Researcher: The target is NrdC thioredoxin: MLEVYGFDPLELECKPCLNAKRLLDVRGVNYVFLPIAKISKTEEHKVNKADLTRRAKEHGVVVTSMPQVFADGEYIGGFEELKMWVDANA

The starting minibinder is: QRLSPAEARRRRNVVRQFVAKEMIKGVPPRVIYRRGKLMLKESGIPSPRRVVRRMMRVVRRGLALFQ

Backbone model:
């Protein structure tokens, strides 16, 4: 099960985030998209940002770009790492 | 050592994380530049001056968007 943190497309266009969703949709890989926003402060956005920050820190990672992807709870990286993961696992 | 594209990306990512962490600490940009450049050179990444300058711009922008 993949968890994909990305910018909410209703607030900010993030082409790598959209490309990640398209890749997983086309390849039929199950995932959950976890939207984050800079300005919008819904509970979902707040929880997802807090969770991403905490989980990244546990792996020694400072988040500098989106998306950020976890597979079965393990950090795999951003969009380039996701592409490699899909080629190896799907 | 010869670098595959994937290995080069992994080594650049290590330096990018160093740059990000140093920026958060408030280390002066010229110090981050010198250290990041050296790390890239020692990792076998070509054009380390250009790579670290771009890396610093990208990291600064990414930190402002997320953090």
């Amino acid at each position: 099960m993949l968890e994909v943190y990305g910018f909410d497309p209703l607030e900010l266009e993030c082409k790598p985030c959209l490309n990640a969703k398209r890749l997983l949709d086309v390849r039929g890989v199950n995932y959950v998209f976890l939207p984050i926003a800079k300005i919008s402060k819904t509970e979902e956005h707040k929880v997802n940002k807090a969770d991403l920050t905490r989980r990244a820190k546990e792996h020694g990672v400072v988040v500098t770009s989106m998306p950020q992807v976890f597979a079965d709870g393990e950090y795999i990286g951003g969009f380039e790492e996701l592409k490699m993961w899909v080629d190896a696992n799907a | 050592q010869r670098l595959s594209p994937a290995e080069a990306r992994r080594r650049r990512n290590v330096v990018r994380q160093f740059v990000a962490k140093e920026m958060i600490k408030g280390v002066p940009p010229r110090v981050i530049y010198r250290r990041g450049k050296l790390m890239l050179k020692e990792s076998g990444i070509p054009s380390p001056r250009r790579v670290v300058r771009r890396m610093m711009r990208v990291v600064r922008r990414g930190l402002a968007l997320f953090q």

Modeller: All structures and binding outcomes here are computed predictions, not measurements.

Researcher: Would one expect the binder mutations Q17D, L63V and F66N to weaken binding?

Modeller: Yes, much weaker binding is predicted, so the start remains the baseline. There, binder Q17 hydrogen-bonds to the target's V62 backbone, L63 rests on target T64, and F66 nestles among target I36, K49, L52, V63 and M66. The variant has no reliable placement. Polar asparagine may suit that largely hydrophobic patch poorly, but no mutation is isolated.

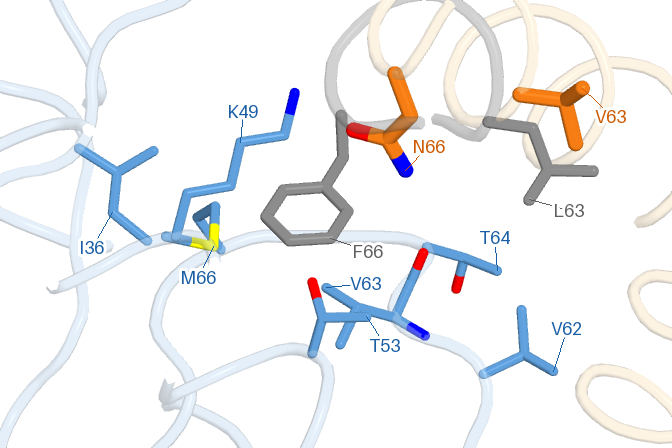
F66N and L63V overlaid on the baseline pose near target I36, T64 and M66, with old side chains gray, new ones orange and target residues blue. Each close-up shows one of several predicted models, with close polar atoms joined by dashes; the discussion ignores those that don't recur across predictions.

Researcher: Summarise what I24L with V58K does to binding.

Modeller: Predicted binding improves, and this becomes the baseline. In the binder's first helix, L24 lies against target V62, as isoleucine does. In its third helix, K58 grazes target T64, where valine has no lasting contact. These small differences don't clearly explain the gain.

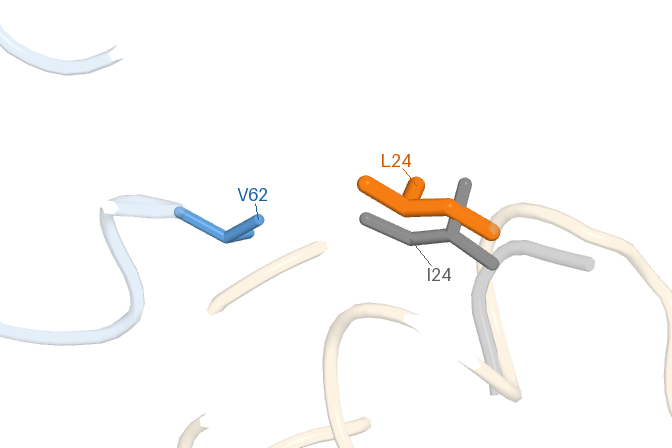
I24L beside target V62.

Researcher: Would Q17V, L65Q and F66V be worth keeping?

Modeller: No, predicted binding falls steeply, with no dependable pose. The mutations remove the glutamine that bonds to target V62, the leucine against target F7 and K38, and the ring against target V63 and M66. Any of these losses could matter.

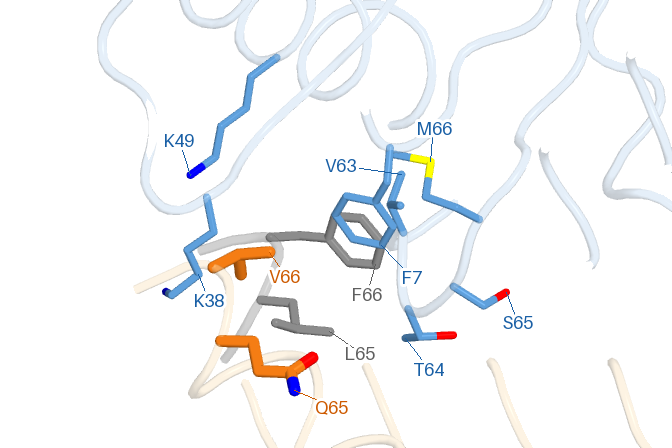
F66V and L65Q overlaid on the baseline pose near target F7, K38, V63 and M66.

Researcher: Does the binder do better with A20R and V59L?

Modeller: No, it is predicted to bind far worse, and its placement is uncertain. In the baseline, binder A20 sits against target V62 and binder V59 against target T64. Arginine may be too large for the space a methyl group occupies, though leucine could also crowd its neighbours.

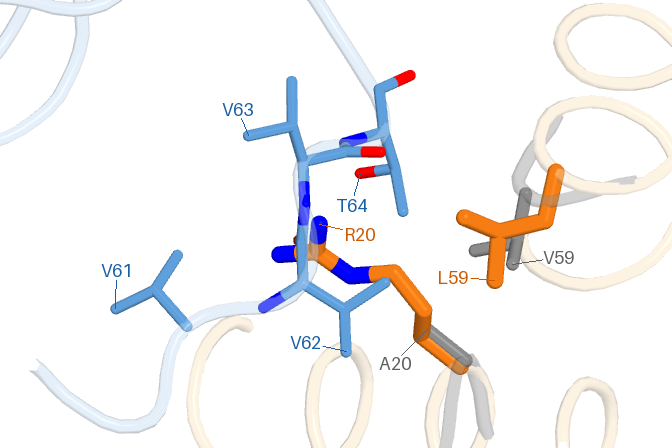
A20R and V59L overlaid on the baseline pose near target V62 and T64.

Researcher: Is K21T with L63M favourable?

Modeller: It is predicted to be neutral, so the baseline stays. Threonine loses lysine's hydrogen bond to the target's G60 backbone and only brushes V62, while methionine keeps leucine's contact with target T64. A new salt bridge between binder R9 and target E80 may compensate.

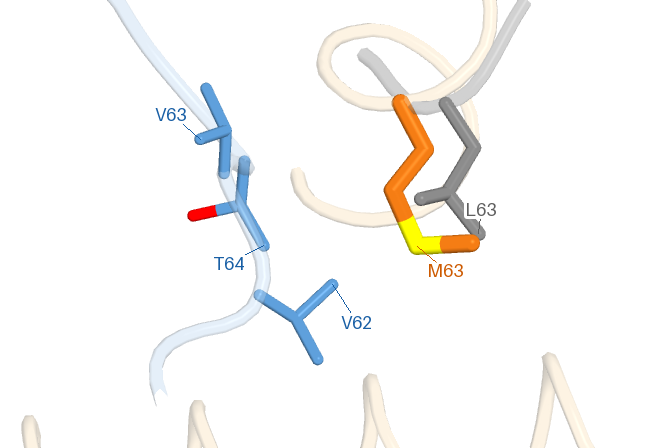
L63M beside target V62, V63 and T64.

Researcher: Good or bad for binding: K21R with F66G?

Modeller: Very bad, by prediction, and no trustworthy pose emerges. Arginine keeps the positive charge beside target G60 and V62, whereas glycine removes the side chain against target V63 and M66 and can loosen a helix. Glycine seems the likelier cause, though this trial cannot separate them.

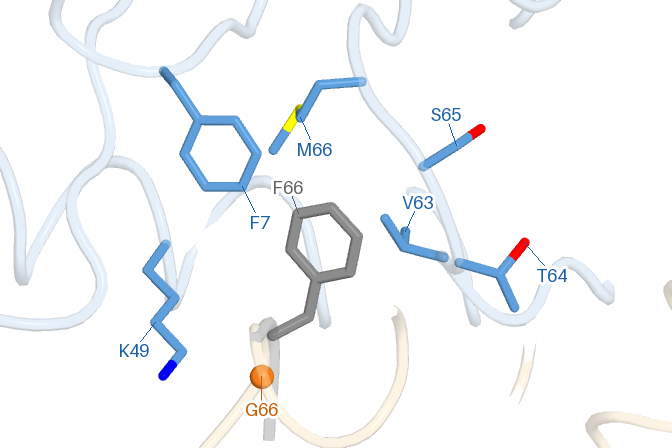
F66G overlaid on the baseline pose near target K49, V63 and M66.

Researcher: Would one anticipate weaker binding from L63Y and L65F?

Modeller: Yes, far weaker binding is anticipated. The baseline's L63 meets target T64, and its L65 meets target F7 and K38. Two rigid rings may not fit where these leucines do, but without a credible pose that remains an inference.

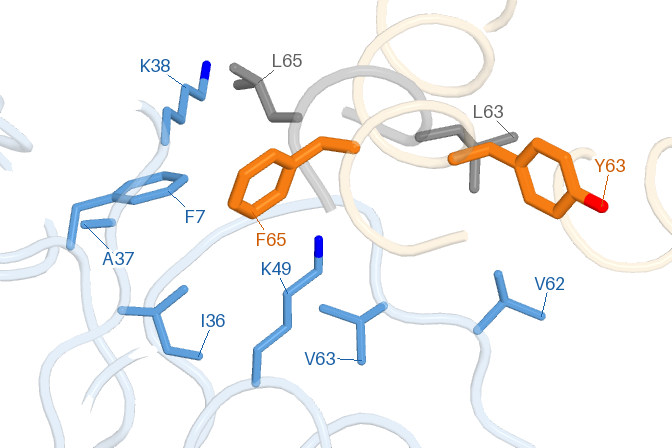
L65F and L63Y with target F7, K38 and V63.

Researcher: What is the consequence of Q17M with L65M?

Modeller: Predicted binding is essentially unaltered, and neither is kept. Binder M17 gives up glutamine's hydrogen bond but lies along target V61 and V62. Binder M65 stays on target F7 and exchanges K38 for L12. Flexible, nonpolar methionine appears tolerable at both sites.

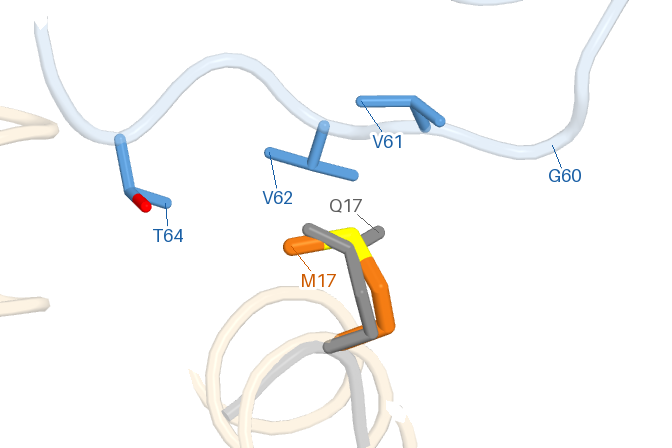
Q17M beside target V61 and V62.

Researcher: Are V52A and L65Q worth adopting?

Modeller: Not especially; predicted binding barely changes, and the baseline stands. Binder position 52 has no persistent target contact either way. Q65 only skims target F7, L12 and K38, suggesting that leucine's closer packing there is dispensable.

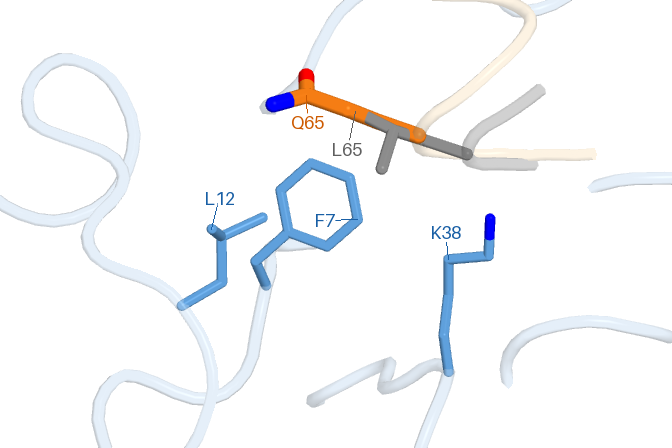
L65Q beside target F7, L12 and K38.

Researcher: Is binding better with R16K and A20R?

Modeller: No, it is computed to be far worse, with no settled pose. Binder R16 only grazes target T64 in the baseline, and lysine preserves its charge. Suspicion therefore falls again on replacing the small alanine against target V62.

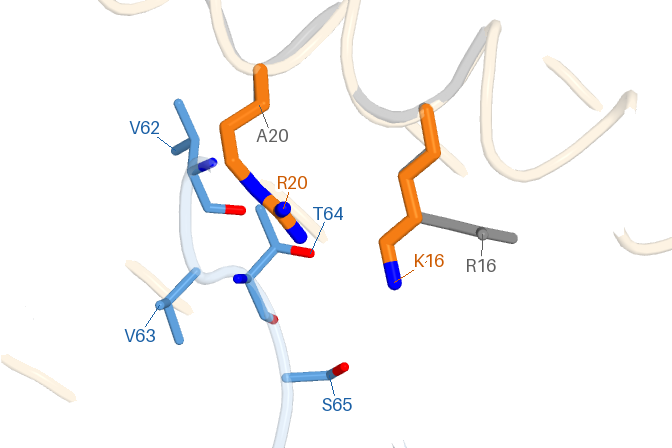
A20R and R16K overlaid on the baseline pose near target V62 and T64.

Researcher: Would you call A6L with L65D favourable?

Modeller: Yes, predicted binding improves, and both join the baseline. Binder L6 reaches target M84, which alanine does not steadily touch. D65 keeps leucine's contact with target F7 and adds a salt bridge to the positive K38. Binder R9 also gains a salt bridge to target E81. Added hydrophobic contact and charge pairing may both contribute.

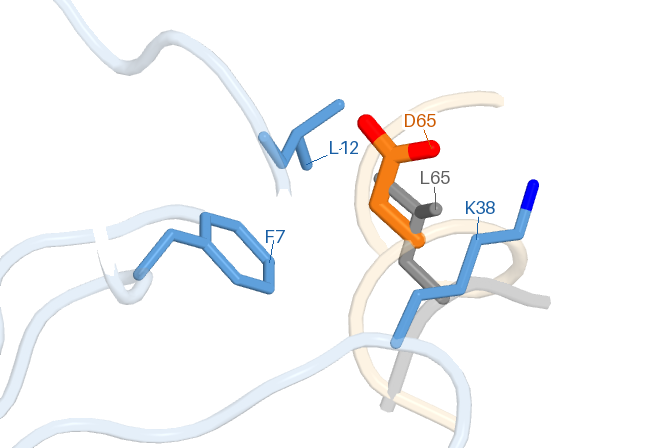
L65D beside target F7, L12 and K38.

Researcher: Good or bad: R9N, G62Q and F66Q?

Modeller: Bad, with a large predicted loss and no reliable placement. Asparagine cannot keep R9's salt bridge to target E81. Glutamine adds bulk where G62 brushes target T64, and polarity where F66 meets target K49, L52, V63 and M66. Each is a plausible cost.

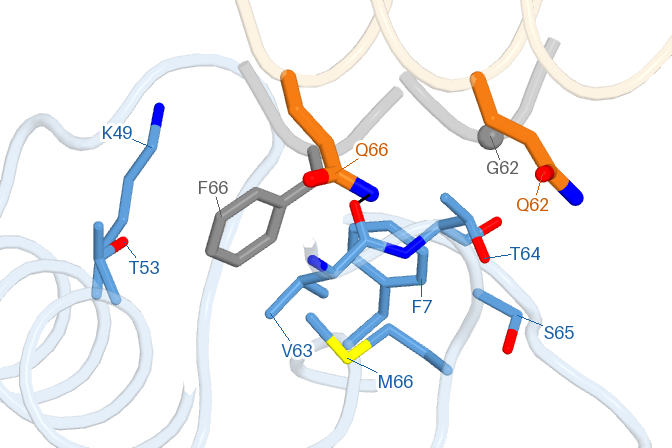
F66Q and G62Q with target K49, V63, T64 and M66.

Researcher: Should one expect K58V and D65L to weaken binding?

Modeller: Yes, weaker binding is expected, so neither reversion stays. Binder position 58 just grazes target T64 either way. L65 rests on target F7 and K38 but cannot form aspartate's salt bridge, which suggests that the charge pair helps.

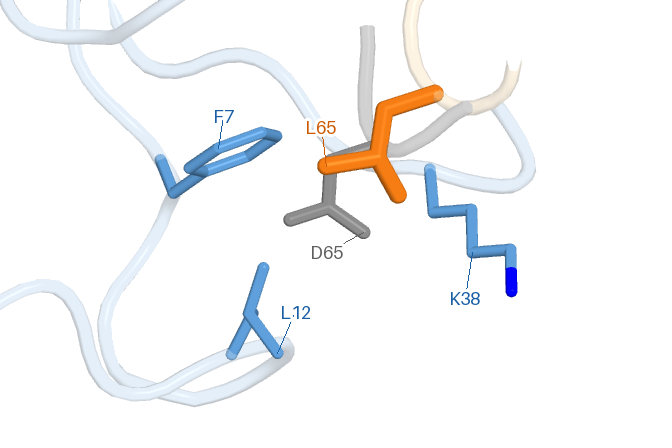
D65L beside target F7 and K38.

Researcher: Sum up the effect of R9F, V59A and D65Q.

Modeller: Predicted binding is greatly reduced. Binder F9 lies against target E80, E81 and M84 but loses the salt bridge to E81, while Q65 loses the one to target K38. Binder position 59 still skims target T64, and L63 gains contact with it. The extra packing apparently cannot replace two charge pairs.

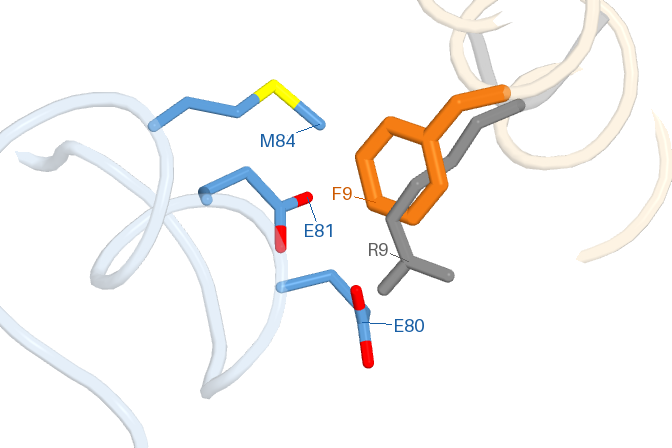
R9F beside target E80, E81 and M84.

Researcher: Would R9H, V19I and F66L be worth keeping?

Modeller: Yes, modelled binding improves, and all three enter the baseline. Binder H9 stays against target E80 and E81, replacing the salt bridge with a hydrogen bond to E81. Position 19 makes no steady contact either way. L66 keeps target V63 and M66, trading K49 and L52 for F7, T64 and S65. Binder D65 leaves target F7 and takes over the backbone hydrogen bond to K49, while binder L63 settles against target T64. Leucine may let the helix end seat better, though the credit cannot be divided.

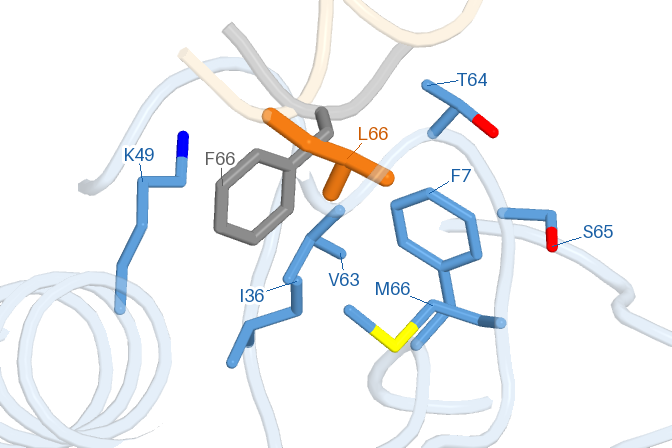
F66L among target F7, V63, T64, S65 and M66.

Researcher: Does it bind better with Q17N, A20R and L63F?

Modeller: No, far worse in the prediction, with no convincing pose. Asparagine shortens the side chain that bonds to target V62, arginine again replaces the alanine against that valine, and phenylalanine adds bulk at target T64. Crowding along this target loop is a possible cause.

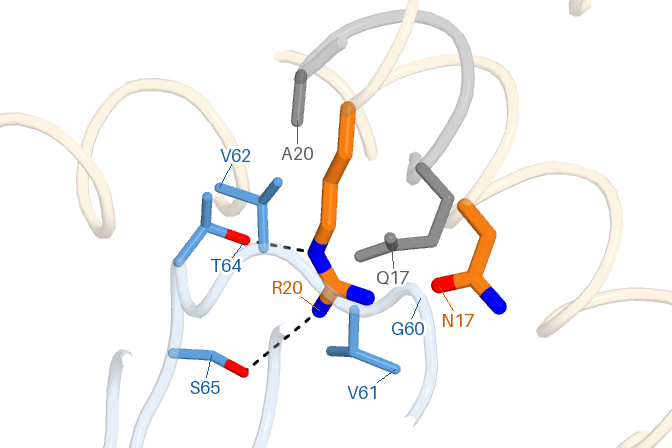
A20R and Q17N overlaid on the baseline pose near target V61, V62 and T64.

Researcher: Are A20L, R61D and D65W favourable?

Modeller: No, they are predicted to be strongly unfavourable, and the binder cannot be placed reliably. R61D removes a positive charge near target K38, which might help alone. However, tryptophan forfeits D65's salt bridge to that lysine, and leucine may be too big against target V62.

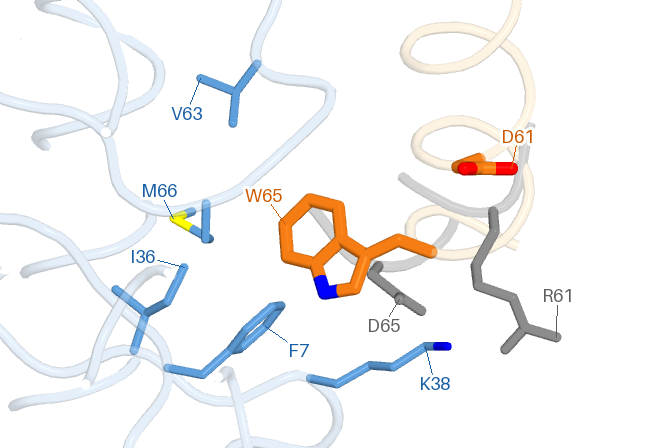
D65W and R61D with target F7, I36 and K38.

Researcher: Which design is best overall?

Modeller: The one carrying A6L, R9H, V19I, I24L, V58K, L65D and F66L, predicted to bind far better than the start: QRLSPLEAHRRRNVVRQFIAKEMLKGVPPRVIYRRGKLMLKESGIPSPRRVVRRMMRKVRRGLADLQ

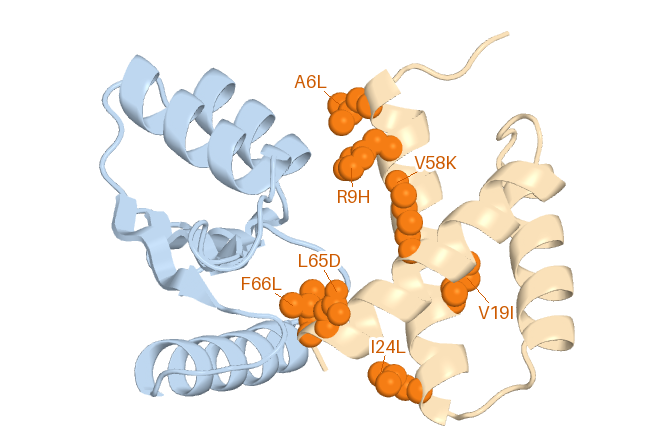
The final complex, with the target pale blue, the binder pale orange and side chains that differ from the start as orange spheres.

Researcher: What does this target want from a binder?

Modeller: The predictions favour a close fit around the target loop from G60 to M66. On the binder's first helix, small A20 and hydrophobic L24 meet target V62, while Q17 and K21 bond to the loop's backbone, though each bond appears replaceable. Earlier in that helix, the favoured pattern is leucine at 6 for target M84 and hydrogen-bond donors at 9 and 13 for target E81.

On the third helix, they favour leucine or methionine at 63 against target T64, aspartate at 65 opposite target K38, and leucine or phenylalanine at 66 against target V63 and M66.

They argue against bulk at binder position 20, aromatic rings at 63, small or polar residues at 66, and losing the polar pairings at 9 and 65 together. Every trial combines mutations, so these preferences for single positions remain inferences.